# Editing a minibinder against a bacterial DUF7768 domain-containing protein

A site that mixes greasy and charged groups poses a chemical dilemma: covering a hydrophobic side chain is usually rewarded, but taking water from its charged neighbour has a cost. This site on a bacterial DUF7768 domain-containing protein offered such a mixture, with methionine, leucine and phenylalanine lying among lysine, arginines and glutamates, across helices, loops and a strand.

Target sequence: METKNRDSPVVYIASPFAGDVQHNTEMARRYCRYAVDQGCIPIAPHLWLPGILSEETERDLAIDMDLRLLDLCSEIWICGETISKGMRLELKYAMSTGIPVRFVEEEELNVRD

Starting minibinder, 75 residues long: MKTSLEVLKELAQELMNEYPTLKVEGREVGDFVEVSFSYIDKKGNLKQGTYIMSADNPKYAEIFIETLKQLLKEQ

Backbone model:
């Protein structure tokens, strides 16, 4: 059987960022690792865009970039116990454009196959 | 305590009564609920989607329905 990584689903990882940024960044990495373990290619712009874009002057650009990236994904994973305002925007966008949604609980990170 | 599917059915029925073209269906598959919805928006376009959520945590059904309500009102 031939395995090609180009056929792996690309999934958008939506999880909290603001607030406890250190903890939320750690959790975002864990959700991305979980996606890899499930055979998916994770995209998590909140892991890298905040280091590139100004939060004060480029918030609308960041949102537009996030939604553009989401359009390129096979599905969105809404991760964690807290669904932030930004995550709700991404959820609403996915619902309006027909992108499949999966809700992922923190507990799923600890479950074996 | 109500399951995700029980909460989904209750909240979705209320919404389907208000929006005649809306269909929401859910079924349990193992520890999860698979949800599908469809409706015809004001422009005549078919909107549809699918969702997977835990069967034992009804808050995700509430979030799904709340978001769907927003979309239906904004059309």
């Amino acid at each position: 059987m031939e395995t090609k990584n180009r056929d792996s689903p690309v999934v958008y990882i939506a999880s909290p960022f603001a607030g406890d940024v250190q903890h939320n960044t750690e959790m975002a990495r864990r959700y991305c690792r979980y996606a890899v373990d499930q055979g998916c290619i994770p995209i998590a712009p909140h892991l890298w865009l905040p280091g590139i874009l100004s939060e004060e002057t480029e918030r609308d650009l960041a949102i537009d970039m996030d939604l553009r990236l989401l359009d390129l994904c096979s599905e969105i994973w809404i991760c964690g116990e807290t669904i932030s305002k930004g995550m709700r925007l991404e959820l609403k966008y996915a619902m309006s454009t027909g992108i499949p949604v999966r809700f992922v609980e923190e507990e799923e990170l600890n479950v074996r196959d | 305590m109500k399951t995700s599917l029980e909460v989904l059915k209750e909240l979705a029925q209320e919404l389907m009564n208000e929006y005649p073209t809306l269909k929401v269906e859910g079924r349990e598959v193992g520890d999860f609920v698979e949800v599908s919805f469809s409706y015809i928006d004001k422009k005549g376009n078919l909107k549809q989607g699918t969702y997977i959520m835990s069967a034992d945590n009804p808050k995700y059904a509430e979030i799904f329905i709340e978001t769907l309500k927003q979309l239906l009102k904004e059309q």

Each round made one edit to the best design so far, called the reference, and compared the result with it. All structures and changes in binding were computed predictions, and none was checked by measurement.

## Round 1: Glu74Arg

Glu74Arg was evaluated for its effect on binding, and the prediction was strongly unfavorable. Glu74, on the binder's second helix, had formed a salt bridge with target Lys92. Arginine still touched that lysine but set one positive charge beside another, so attraction probably became repulsion. The starting design remained the reference.

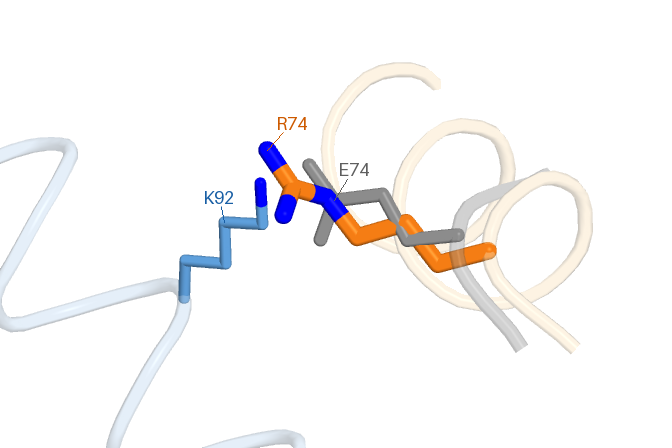
Glu74Arg beside target Lys92, with the old side chain in gray, the new one in orange and the target in blue. Here and below, any dashes link polar atoms that lie close in one sampled model; some don't hold up in repeat predictions, and the text doesn't count them.

## Round 2: Thr67Phe

Following Thr67Phe, predicted binding was reduced. From the second helix, Thr67 had rested against target Leu91, Lys92 and Met95. Phenylalanine kept those neighbours and reached target Arg88, but binder Leu71 lost contact with Lys92. The ring may have crowded a closely fitted patch, and threonine stayed.

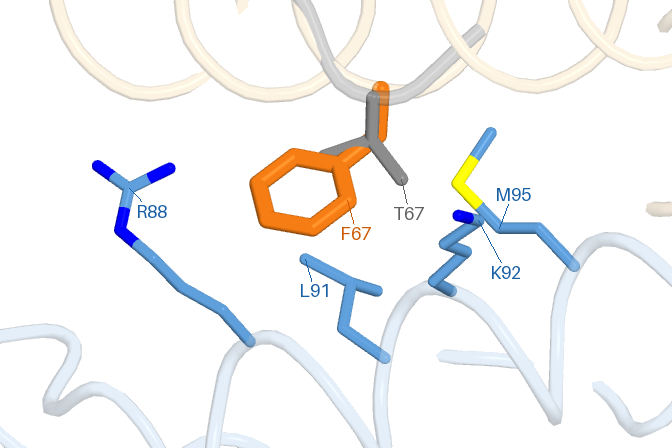
Thr67Phe among target Arg88, Leu91, Lys92 and Met95.

## Round 3: Glu66Trp

Next to the reference, the Glu66Trp variant was predicted to bind worse. Glu66, also on the second helix, had made a salt bridge with target Arg88, which tryptophan only grazed. An aromatic ring can stack against arginine, but so light a touch apparently could not replace the charge pair. The edit was dropped.

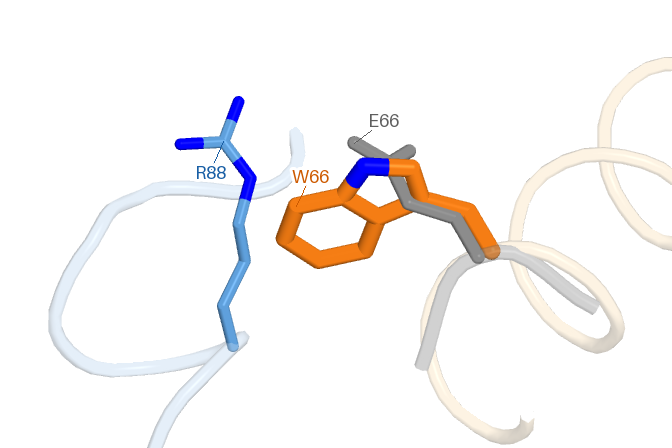
Glu66Trp next to target Arg88.

## Round 4: Ile63Tyr

The Ile63Tyr variant was expected to bind less strongly and was set aside. Ile63, on the second helix, had lightly brushed target Ile83, Arg88, Leu91 and Phe103. Tyrosine made firmer contact with Ile83 and Arg88, but its long, hydroxyl-tipped ring perhaps suited this mostly hydrophobic patch less well than compact isoleucine.

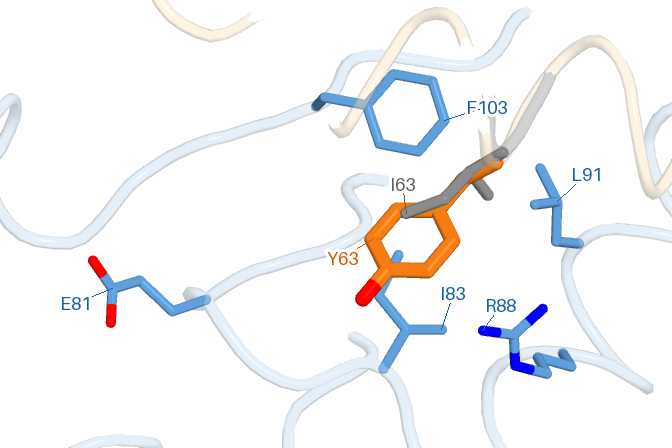
Ile63Tyr with target Glu81, Ile83, Arg88, Leu91 and Phe103.

## Round 5: Leu68Phe

The computed call on Leu68Phe was unfavorable. Both side chains met target Met95 from the second helix. Elsewhere, binder Thr67 gained a hydrogen bond to target Arg88, while binder Asn57 lost one to target Glu105 and binder Leu71 parted from target Lys92. The added bulk may have shifted how the binder sat, and leucine was retained.

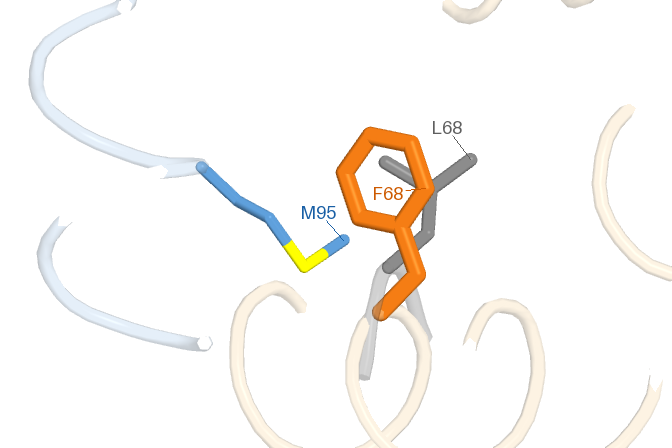
Leu68Phe beside target Met95.

## Round 6: Ile63Ser

After Ile63Ser, modelled binding fell sharply. Of isoleucine's light contacts, serine kept only those with target Ile83 and Leu91. A small polar side chain probably left the hydrophobic patch poorly covered, suggesting that even loose contacts could matter. The reference stood.

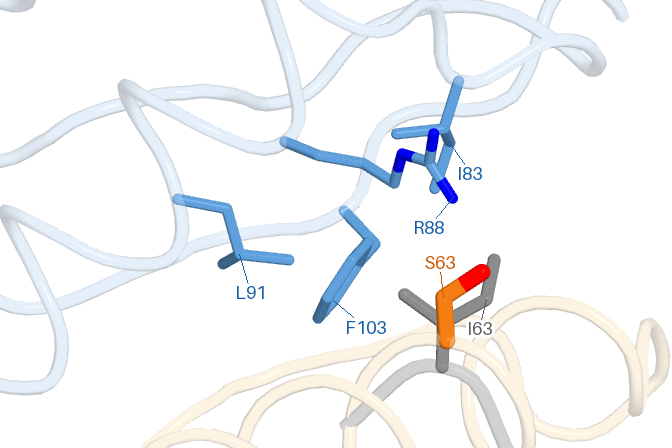
Ile63Ser with target Ile83, Arg88, Leu91 and Phe103.

## Round 7: Ile63Gln

Compared with the reference, Ile63Gln was predicted to bind far worse. Glutamine settled against target Ile83, binder Thr67 gained a hydrogen bond to target Arg88, and binder Gln70 reached target Lys92. However, binder Glu66 lost its salt bridge with Arg88, and binder Leu71 left target Ser96. All three replacements had added polarity, so position 63 seemed to prefer a medium-sized hydrocarbon. Isoleucine stayed.

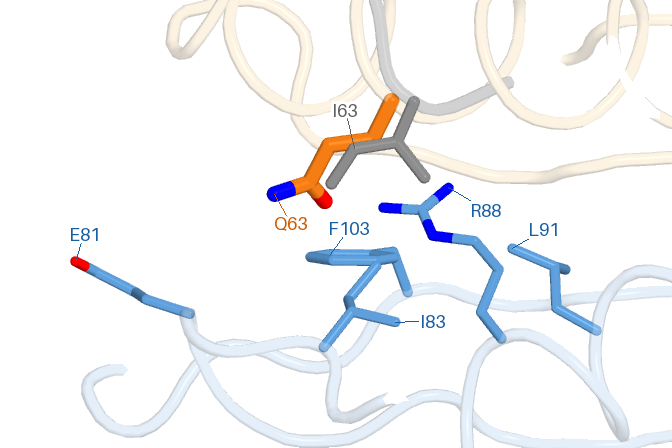
Ile63Gln among target Glu81, Ile83, Arg88, Leu91 and Phe103.

## Round 8: Glu74Leu

The Glu74Leu variant was expected to bind less strongly and was not kept. Leucine gave up the salt bridge and scarcely reached target Lys92. Together with the arginine result, this suggested a simple electrostatic order: removing the negative charge was costly, and reversing it was costlier.

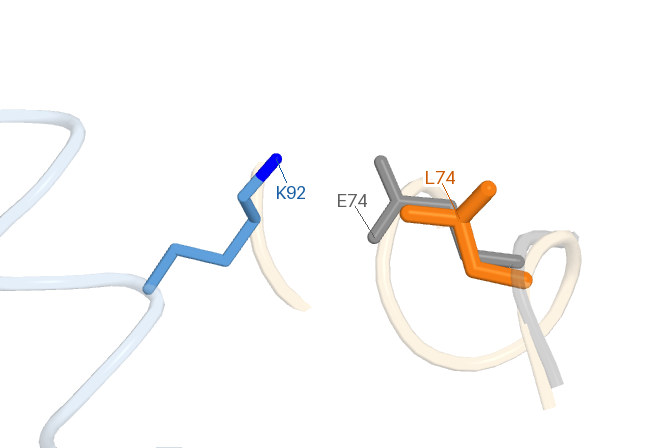
Glu74Leu near target Lys92.

## Round 9: Ile52Thr

Ile52Thr was evaluated, and the predicted effect on binding was strongly favorable. Ile52, on the binder's third strand, had formed backbone-to-backbone hydrogen bonds with target Val101 and Phe103. Threonine preserved these and added contact with target Arg102, while binder Tyr51 reached target Leu91.

Both side chains branch at the beta carbon, a shape that suits strands, but threonine's hydroxyl plausibly made it a better neighbour for a charged arginine. This variant became the reference.

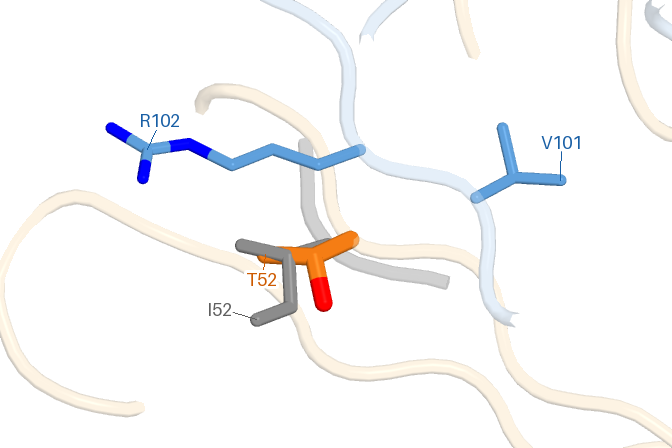
Ile52Thr alongside target Val101 and Arg102.

## Round 10: Ala61Val

Following Ala61Val, predicted binding was reduced relative to the new reference. Neither residue at this second-helix position made lasting contact with the target, yet binder Tyr51 lost touch with target Leu91 and Phe103. Valine may have acted indirectly by disturbing the binder's own packing. Alanine was kept.

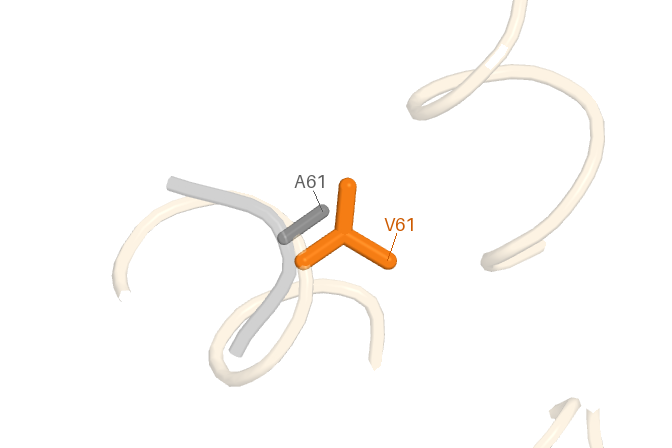
Ala61Val, with no target residue near enough to be drawn.

## Round 11: Ser4Val

Next to the reference, the Ser4Val variant bound worse in the model and was discarded. Position 4 lay in the binder's first helix, where neither serine nor valine consistently met the target. The contacts did not explain this result.

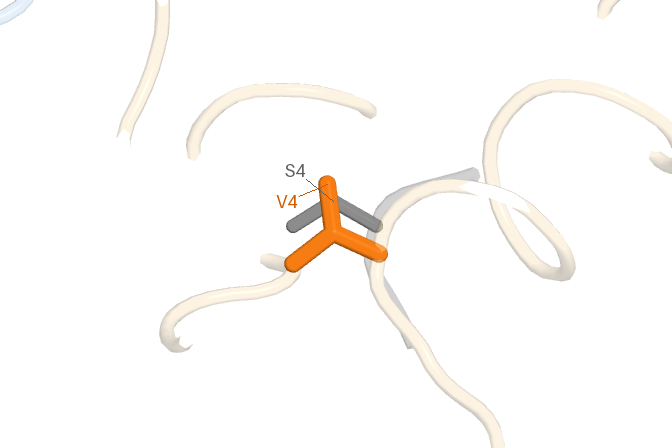
Ser4Val, with no target residue within drawing distance.

## Round 12: Phe32Asn

The Phe32Asn variant was expected to bind about as strongly as the reference. Phe32, on the second strand, had leaned against target Glu108, whereas asparagine found no stable partner on the target. That contact therefore seemed dispensable, but the edit offered no clear gain and was not carried forward.

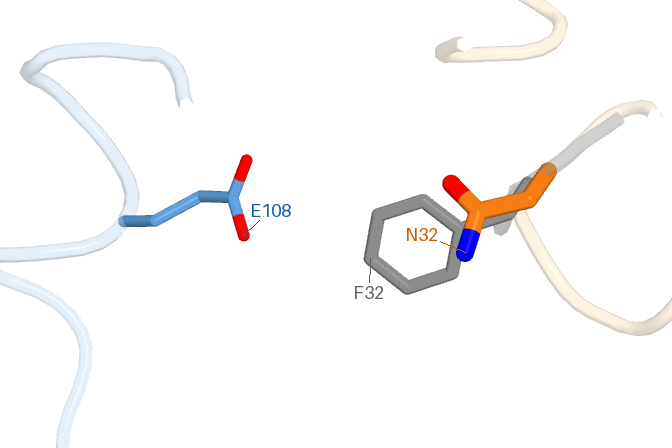
Phe32Asn near target Glu108.

## Round 13: Tyr60Phe

For Tyr60Phe, the computed call was unfavorable. Tyr60, early in the second helix, had lain against target Phe103 and Glu105 while hydrogen bonding to the backbone of target Gly80. Phenylalanine preserved the ring contacts but lost the bond, pointing to a useful role for the hydroxyl. Tyrosine remained.

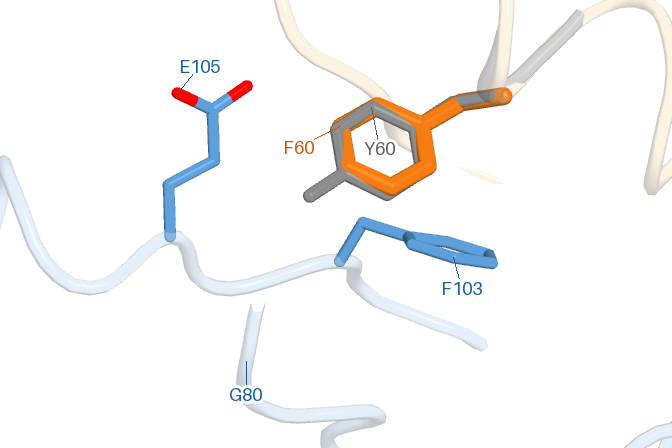
Tyr60Phe with target Gly80, Phe103 and Glu105.

## Round 14: Leu71Tyr

Following Leu71Tyr, predicted binding was enhanced. Like leucine, tyrosine reached from the second helix to target Lys92, Met95 and Ser96. Elsewhere, binder Asn57 gained a hydrogen bond to target Glu81 as binder Lys59 lost its bond to that residue's backbone. Binder Tyr60 and Ile63 also settled against target Gly80 and Ile83, respectively.

A broad ring with a polar tip may have suited this mixed surface, although the distant adjustments could also have contributed. The reference now carried Ile52Thr + Leu71Tyr.

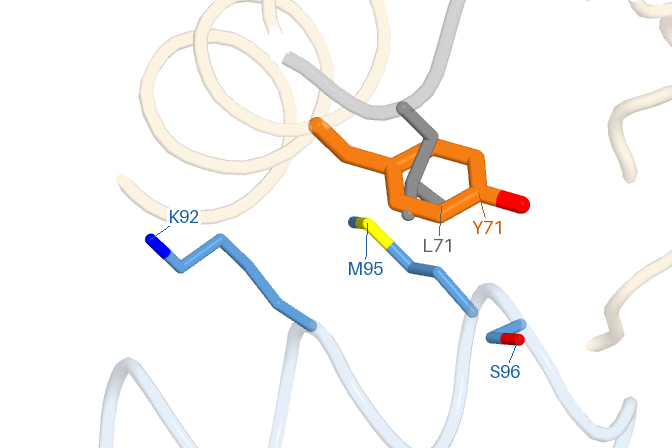
Leu71Tyr beside target Lys92, Met95 and Ser96.

## Round 15: Ser54Arg

Next to this reference, the Ser54Arg variant was predicted to bind about equally well and was not adopted. Ser54, on the third strand, had only skimmed target Glu105. Arginine formed a salt bridge with it and touched target Glu108, while binder Glu74 added close contact with target Lys92. The cost of dehydrating and immobilizing arginine may have cancelled these gains.

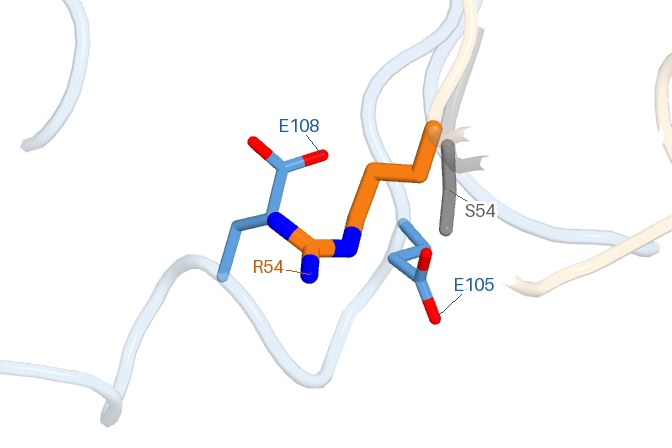
Ser54Arg with target Glu105 and Glu108.

## Round 16: Tyr60Arg

The Tyr60Arg variant was expected to bind much less strongly. In this reference, Tyr60 lay against target Gly80, Glu81, Phe103 and Glu105. Arginine still met Phe103, hydrogen bonded to the Gly80 backbone and formed a salt bridge with Glu105. Binder Ser54 and Asn57 gained contact with Glu105, and binder Ile63 with Phe103, but binder Phe64 lost Phe103.

The new polar bonds apparently could not replace the aromatic ring. Since phenylalanine had also fallen short, both ring and hydroxyl probably mattered, and tyrosine stayed.

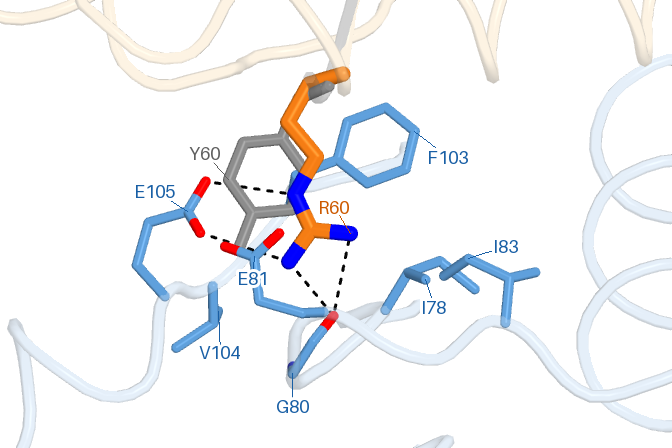
Tyr60Arg among target residues including Gly80, Glu81, Phe103 and Glu105.

## Round 17: Tyr51Glu

Tyr51Glu was assessed, and the prediction was unfavorable. Tyr51, on the third strand, had covered target Met95, Val101 and Phe103, and glutamate no longer reached Met95. Binder Lys47 also lost its hydrogen bond to the target Ser96 backbone, and binder Tyr60 left target Gly80.

Binder Ser54 and Gln70 gained hydrogen bonds to target Glu105 and Lys92, respectively, and binder Ile63 met Phe103, but these additions seemingly did not compensate. The reference was unchanged.

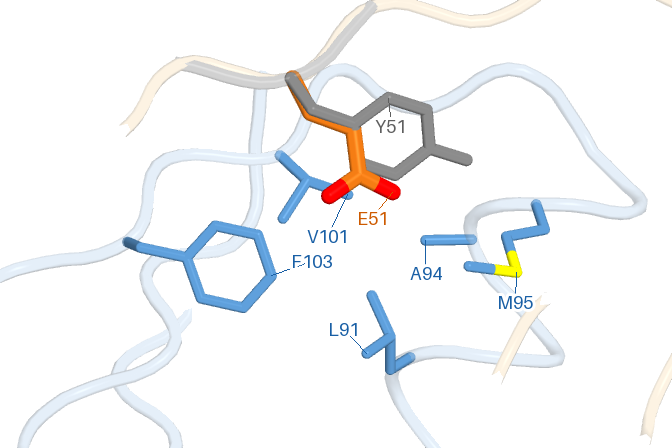
Tyr51Glu with target Leu91, Ala94, Met95, Val101 and Phe103.

## Round 18: Tyr51Gln

After Tyr51Gln, modelled binding was reduced. Glutamine likewise kept target Val101 and Phe103 and lost Met95, with the same gains at binder Ser54, Ile63 and Gln70. Because a neutral side chain also fell short, lost aromatic coverage was a likelier explanation than charge alone. Tyrosine was retained.

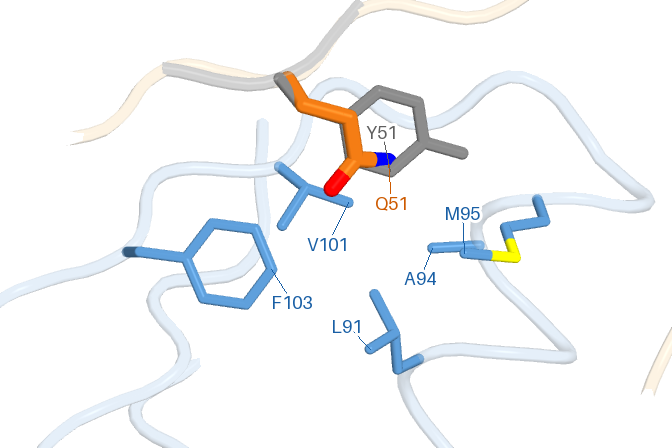
Tyr51Gln among target Leu91, Ala94, Met95, Val101 and Phe103.

## Round 19: Thr67Tyr

Against the reference, the Thr67Tyr variant was predicted to bind worse and was dropped. Thr67 had hydrogen bonded to target Arg88 and touched Leu91, Lys92 and Met95. Tyrosine lay against Arg88, Leu91 and Met95, losing the bond and the Lys92 contact.

Binder Ser54 gained a hydrogen bond to target Glu105, and binder Ile63 traded target Ile83 for Phe103. Binder Lys47 and Tyr60 lost their links to target Ser96 and Gly80, respectively. As with phenylalanine, the ring seemed too bulky here.

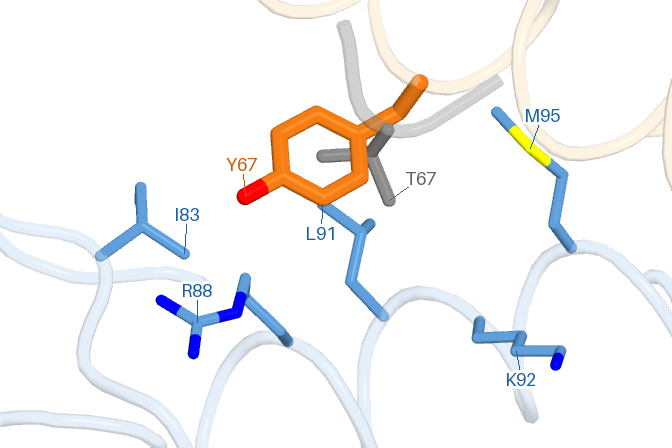
Thr67Tyr with target Ile83, Arg88, Leu91, Lys92 and Met95.

## Ile52Thr + Leu71Tyr and the target's preferences

The best design overall carried Ile52Thr + Leu71Tyr. It was predicted to bind far better than the starting design, and its interface was modelled with confidence.

Final sequence: MKTSLEVLKELAQELMNEYPTLKVEGREVGDFVEVSFSYIDKKGNLKQGTYTMSADNPKYAEIFIETLKQYLKEQ

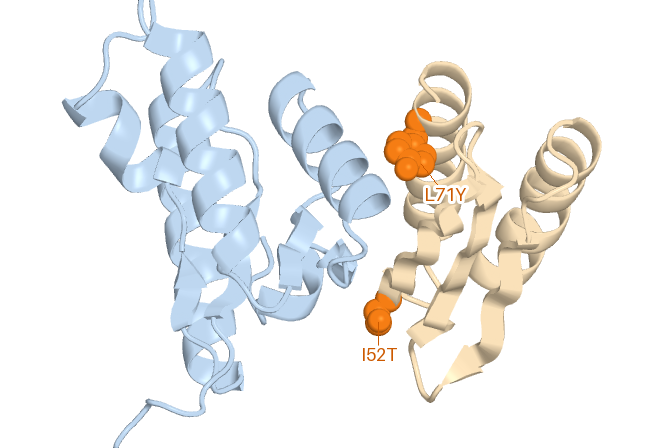
The whole final complex, with the target in pale blue, the binder in pale orange and the side chains from Ile52Thr + Leu71Tyr as orange spheres.

The predictions favored a binder whose third strand paired, through the backbones of positions 50 and 52, with target Val101 and Phe103. Threonine suited position 52 beside target Arg102, while aromatic Tyr51 spanned target Met95 and the strand. Binder Phe37, Phe64 and Leu68 helped surround that methionine.

Along the second helix, the predictions favored tyrosine at 60 and 71, compact hydrophobic isoleucine at 63, small threonine at 67, and glutamates at 66 and 74 facing target Arg88 and Lys92. They disfavored aromatic bulk at 67 or 68, polar groups at 63, valine at 4 or 61, and the loss of either helix salt bridge or of the rings at 51 and 60. Extra contacts alone were no guarantee of better predicted binding, which seemed to depend on each side chain matching its patch in size, polarity and charge.